Side-chain swaps in a minibinder against RimM

The target is the bacterial ribosome maturation factor RimM.

Target sequence: MRCIPVGKVVAEHGLKGEVRFKYYNEVSEEFLKYTSLYAERDGRRTELRPAGIRFQKGFFYIKFEGLDRPEMVSFLMNQELCVREEDLPLPDSDEYYDYQLIGLDVINLRGEKIGKVEQILHTGANDVMVVTGIREIFVPMVDGYVSKIDLGSSCIMVDEDALLV

Starting minibinder sequence: MSFFLRMALRMSKLEDFNEVIQFVRELMRLFGYPLTEEDVREIIKKYKATTPEELLEAILEEFGIRFSHLVRRTRRR

Modelled complex:
Amino acid sequence: MRCIPVGKVVAEHGLKGEVRFKYYNEVSEEFLKYTSLYAERDGRRTELRPAGIRFQKGFFYIKFEGLDRPEMVSFLMNQELCVREEDLPLPDSDEYYDYQLIGLDVINLRGEKIGKVEQILHTGANDVMVVTGIREIFVPMVDGYVSKIDLGSSCIMVDEDALLV
Amino acid sequence: MSFFLRMALRMSKLEDFNEVIQFVRELMRLFGYPLTEEDVREIIKKYKATTPEELLEAILEEFGIRFSHLVRRTRRR
């Protein structure tokens, strides 16, 4: 039961227990569909049930059931909130969540290990893997550079010779 | 911000600013934005970038490049 961070509480708001929340993904109706959010602290997972969500100026404002005053939400300040992995929408067939790719082994066409996916850059044109370990390289998520993504084997094969260091 | 710092350091080791411009062009080609030298110089002027770190920030802002967050989606093309 893996819990995936989806945003961070950045401030208390008002007198009735609202929090200001920065969502990590692009703003969409997708966030409004979650019926449970979780805060994890010291190995404990606290379920938080939104009773009201509104969006204004780049932030969600969330009221949680049973948390009716600012002092009741103070433990959430600067906390990430997460959803269960099974509650995430399924990606399209040629699409992956960043968390599925980060940490995968990356090998070249000769089977030599290059490193692991450290980060993804979202450029608006190509999405680009930042691979680190033995070497640091940038791999555009394009068929000419990415030969195979095998989540079952936790590896990605890339055409390293097509890249510039 | 490990990526940002490492990239800024690589750019700062180049001998002159013309080499920084060519490095940015090559990086942006991989990102899917083939830029000319003039394109980069116009970005430098627009953001008044005088250091490699400032140029990197300008590039990120100009093209809306965002770092990974676990729930963002990556599309293979």

All structures and binding outcomes described here are computed, not measured.

The first variant combines L5E and L27F, and the pair raises predicted affinity over the starting design. Binder position 5, in the first helix, has no lasting contact with the target as either leucine or glutamate. In the second helix, Leu27 rests against the target's Phe138, whereas Phe27 only grazes the target's Leu121, and the binder's Leu30 now reaches Phe138. A rearranged hydrophobic patch may explain the gain, although neither swap can be credited alone. Both are kept, and this variant becomes the reference, the best design so far, on which further swaps are made and judged.

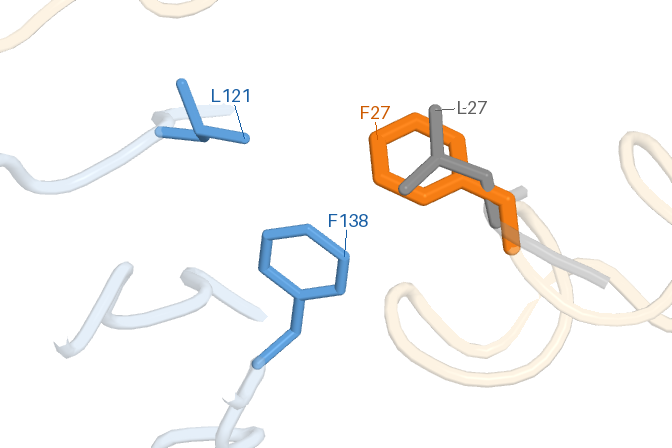
L27F is shown with the old side chain in gray, the new one in orange and the target's Leu121 and Phe138 in blue. These views use one predicted model apiece and draw its polar contacts as dashes; the text follows the consensus of the predictions, so the two can differ.

The variant with F3D and M7S is predicted to reduce affinity greatly. In the reference's first helix, Phe3 lies against the target's Leu121, Val130 and Phe138, and Met7 also meets Phe138. The variant cannot be placed reliably on the target, so its contacts are unknown. A charged aspartate and a small polar serine are probably poor partners for this nonpolar surface. The reference stands.

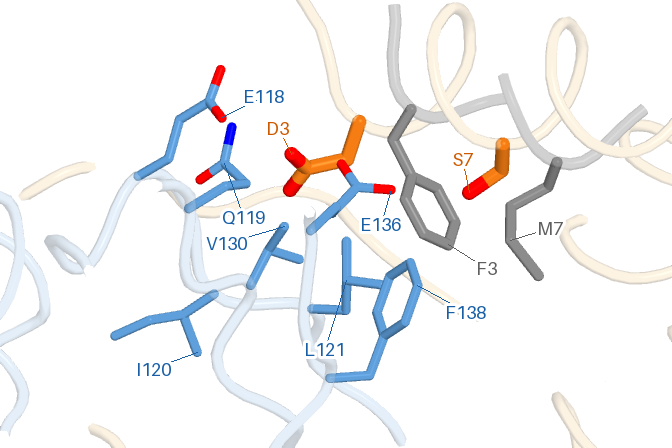
F3D and M7S are shown with target residues including Leu121, Val130 and Phe138.

R73A, in the binder's strand, is a probable impairment to modelled binding. Arg73 forms salt bridges with the target's Glu30 and Glu95, and both packs against and hydrogen bonds to its Tyr97. Ala73 instead pairs with the backbone of the target's Tyr96 and touches Asp127 and Met141, while the binder's Ser68 loses contacts with the target's Asp98 and Ile120. These new partners suggest that the arginine holds the strand in register, and it is retained.

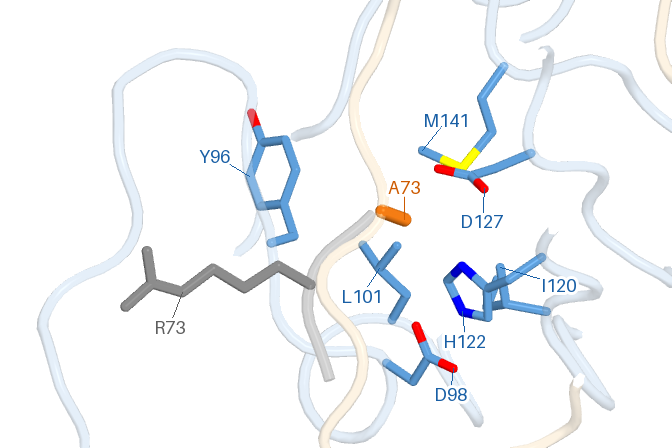
R73A is shown with the old binder overlaid on the new pose, near the target's Tyr96, Asp127 and Met141.

With F3M and R6Y, predicted binding drops sharply. The swaps replace the binder's Phe3 ring on the hydrophobic patch and remove the charge that pairs its Arg6 with the target's Glu118 and Glu136. No trustworthy bound arrangement emerges, and either loss could be responsible. Neither swap is kept.

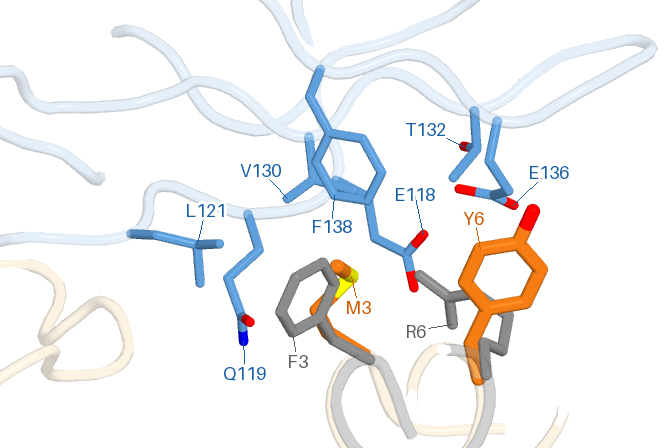
F3M and R6Y are shown with target residues including Glu118, Leu121, Glu136 and Phe138.

Engineered into the reference, R76K roughly preserves predicted binding. Near the binder's C terminus, lysine keeps arginine's salt bridge to the target's Asp143, its backbone pairing with Asp94 and its packing against Val146. It gives up a hydrogen bond to the Val146 backbone and adds contact with the target's Ile149. Either long, positive side chain seems to serve, and Arg76 stays.

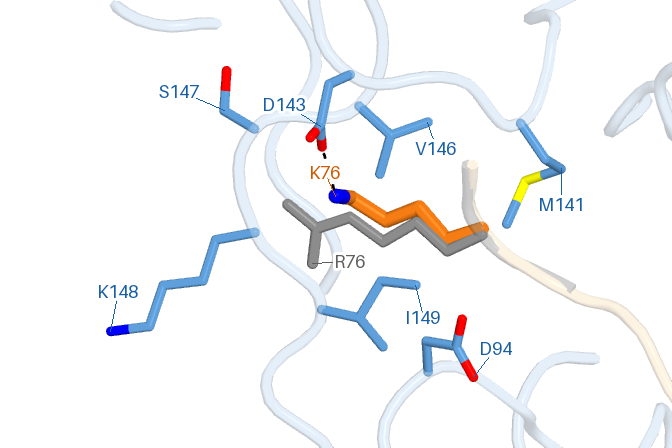
R76K is shown with target residues including Asp94, Asp143, Val146 and Ile149.

R29L leaves the binder's predicted affinity about where it was. Arg29, in the second helix, only brushes the target's Tyr145, and leucine finds no steady partner. There appears to be little at stake here, and the swap is not adopted.

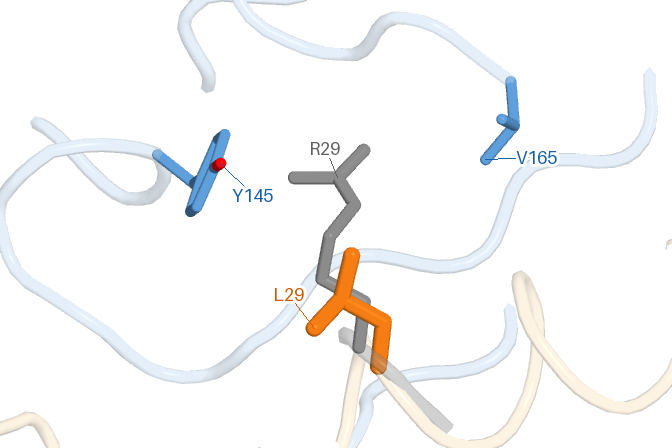
R29L is shown with the target's Tyr145 and Val165.

L70P, in the loop leading to the binder's strand, is computed to enhance affinity. Leu70 touches the target's Pro5 and Tyr99. Proline gives up the packing against Tyr99 but keeps both the backbone hydrogen bond to it and the Pro5 contact. No added contact explains the gain, but proline restricts backbone rotation and may favor the loop's bound shape. This variant becomes the reference.

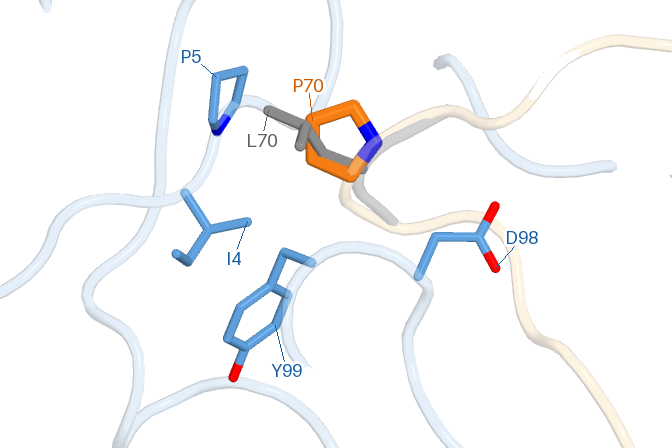
L70P is shown with the target's Ile4, Pro5, Asp98 and Tyr99.

H69S, in the same loop, is a probable improvement in modelled binding. His69 leans on the target's Tyr24, whereas serine hydrogen bonds to that residue's backbone. The bond from the binder's backbone to the target's Asp98 persists. A small hydroxyl that reaches the main chain may suit this spot better than a bulky ring. Ser69 joins the reference.

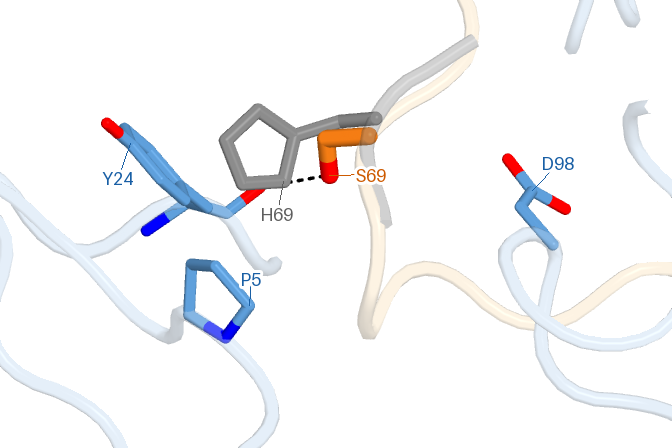
H69S is shown with the target's Pro5, Tyr24 and Asp98.

With K45R, predicted binding holds steady. Neither lysine nor arginine at this site in the binder's third helix engages the target consistently, and the charge is conserved. The reference keeps Lys45.

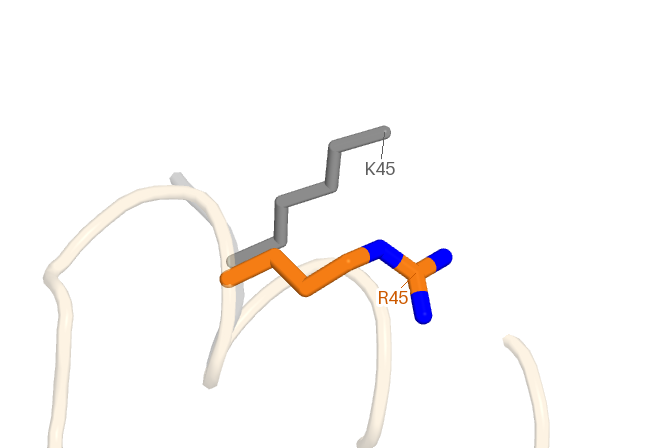
K45R is shown with no target residue near enough to draw.

Introduced together, I65T and P70I greatly loosen predicted binding. Both sit in the binder's loop before the strand. Thr65 touches the target's Thr123 as isoleucine does, and Ile70 keeps proline's contacts while adding packing against the target's Tyr99. Elsewhere, the binder's Phe27 leaves the target's Leu121, and the salt bridge to the target's Asp94 passes from Arg75 to Arg76. Losing proline's restraint would fit the L70P result, but the more polar Thr65 may also contribute. Both swaps are discarded.

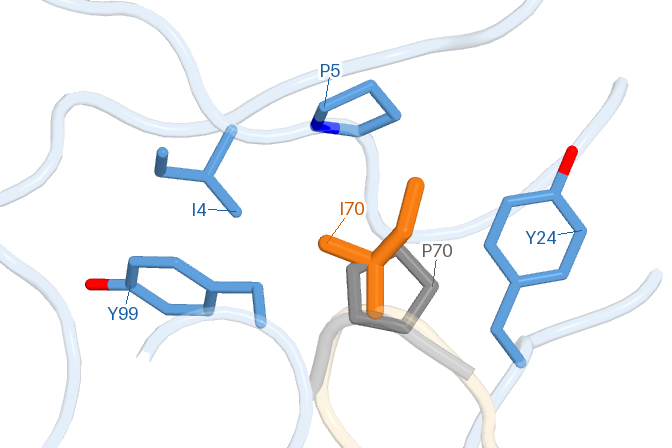
P70I is shown with the target's Ile4, Pro5, Tyr24 and Tyr99.

R6K with F31Y lowers predicted affinity by a wide margin. In the binder's first helix, Lys6 still forms salt bridges with the target's Glu118 and Glu136. In the second, Tyr31 keeps phenylalanine's packing against the target's Leu121, Thr123 and Val128 and its backbone bond with Asn126. The contacts therefore do not explain the loss. Burying a hydroxyl could be costly, as could replacing arginine's broad charged group, but the two effects cannot be separated. The reference is unchanged.

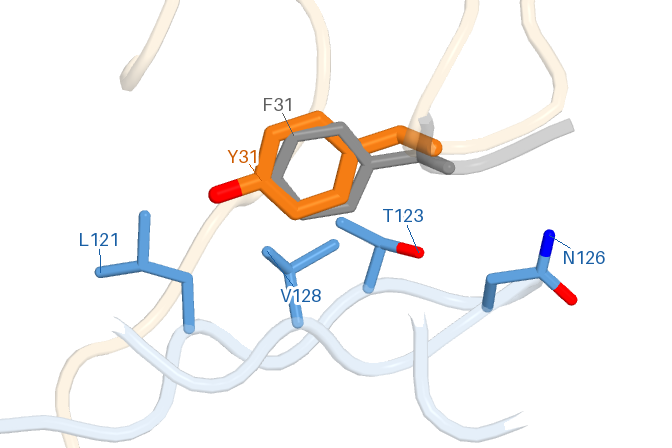
F31Y is shown with the target's Leu121, Thr123, Asn126 and Val128.

The R29E variant is predicted to be about neutral for affinity. Neither side chain holds a contact with the target, which probably explains why this second-helix site tolerates a reversal of charge. Arg29 remains.

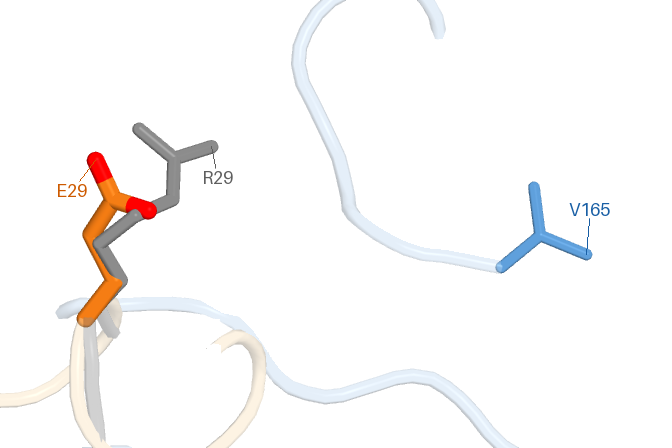
R29E is shown with the target's Val165.

S2E is a probable wash for computed binding. At the binder's N-terminal tip, neither serine nor glutamate has a regular partner on the target. The swap is not carried forward.

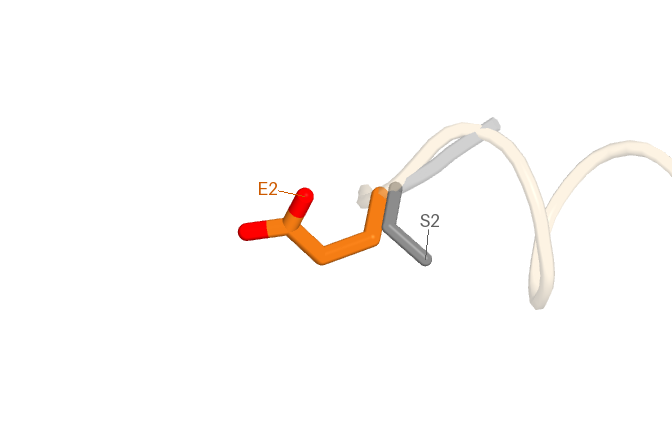
S2E is shown with no target residue in drawing range.

With R29Y and Y33F, modelled binding stays about level. Binder position 29 again makes no stable contact. In the loop after the second helix, Phe33 keeps tyrosine's packing against the target's Ala125 and also reaches Thr123. The hydroxyl seems dispensable, but the pair offers no advantage and is set aside.

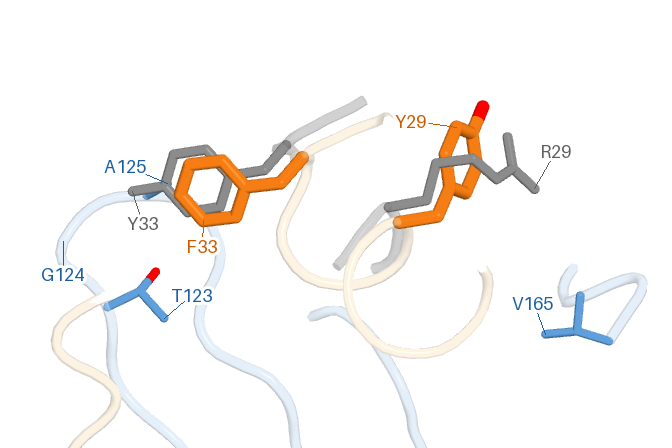
Y33F and R29Y are shown with the target's Thr123, Gly124, Ala125 and Val165.

Built into the reference, F3N and R29Y loosen predicted binding. The binder's Asn3 touches the target's Gln119 in place of the Leu121, Val130 and Phe138 covered by phenylalanine, while Tyr29 has no steady partner. Since other variants tolerate changes at position 29, including tyrosine, lost hydrophobic packing at position 3 is the likelier cause, though F3N is not tested alone. Neither swap is adopted.

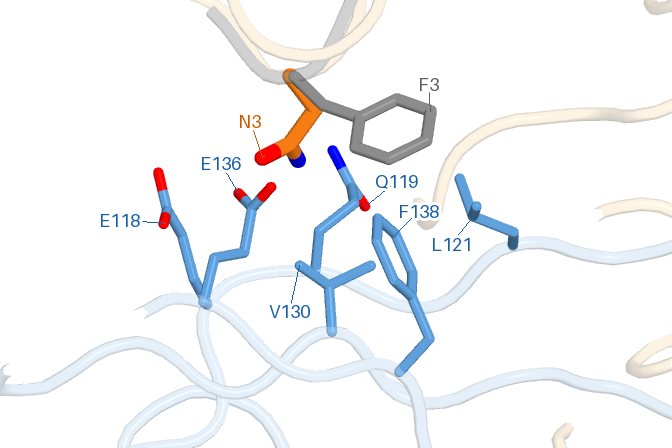
F3N is shown with target residues including Gln119, Leu121, Val130 and Phe138.

M7L keeps predicted affinity essentially unchanged. From the binder's first helix, leucine meets the target's Phe138 just as methionine does, suggesting that a nonpolar side chain of similar size is enough. The reference retains Met7.

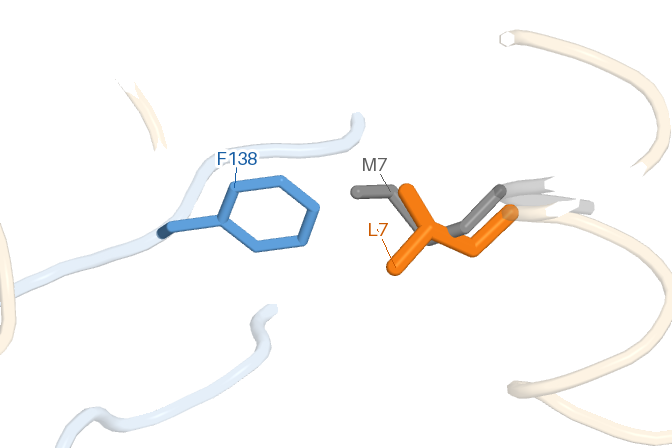
M7L is shown with the target's Phe138.

The variant with F67L and S68Q, both in the loop before the strand, is predicted to reduce affinity. The binder's Phe67 rests on the target's Gln119 and Leu121, a surface that the smaller leucine only skims. Gln68 keeps serine's backbone pairing with the target's Ile120 and adds packing against Ile102 and Gln119, but loses the hydrogen bonds to Gln119. Either the missing ring or the altered hydrogen bonding could account for the decline, and the pair is dropped.

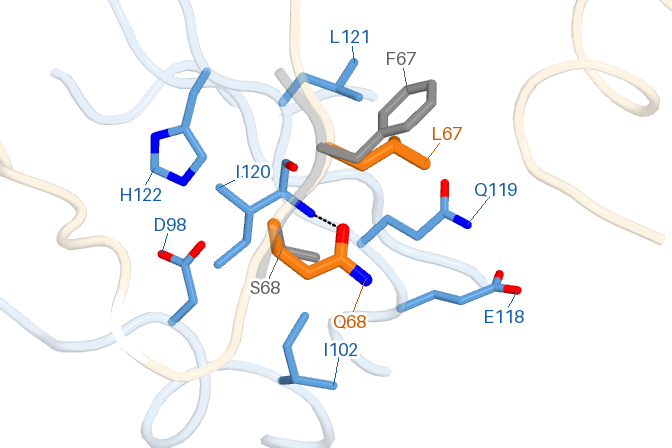
S68Q and F67L are shown with target residues including Ile102, Gln119, Ile120 and Leu121.

The best design overall carries L5E, L27F, H69S and L70P. It is predicted to bind far better than the starting design, and its interface is modelled with confidence.

Final sequence: MSFFERMALRMSKLEDFNEVIQFVREFMRLFGYPLTEEDVREIIKKYKATTPEELLEAILEEFGIRFSSPVRRTRRR

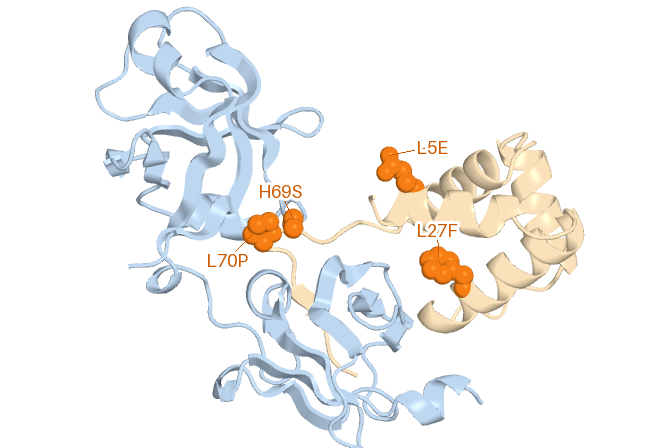
The final complex is shown with the target in pale blue, the binder in pale orange and the side chains that differ from the start as orange spheres.

The predictions favor a binder whose helices cover the target's Leu121, Val128, Val130 and Phe138 with nonpolar side chains. Here these are Phe3, Phe27, Leu30 and Phe31, with methionine or leucine at position 7. Beside them, the binder's Arg6 pairs with the target's Glu118 and Glu136. In the binder's loop, the favored arrangement keeps Ile65, Phe67 and Ser68, followed by a small hydrogen-bonding serine at 69 and proline at 70. The strand and tail pair with the target's backbone and meet its acidic residues, using arginine at 73 and either arginine or lysine at 76.

The predictions argue against polar replacements for the binder's Phe3 and against trimming Arg73 to alanine. They also disfavor the pairs F3M with R6Y, I65T with P70I, R6K with F31Y, and F67L with S68Q, even where most contacts survive. Binder positions 2, 29 and 45 tolerate substitution, but the swaps tried there bring no expected gain.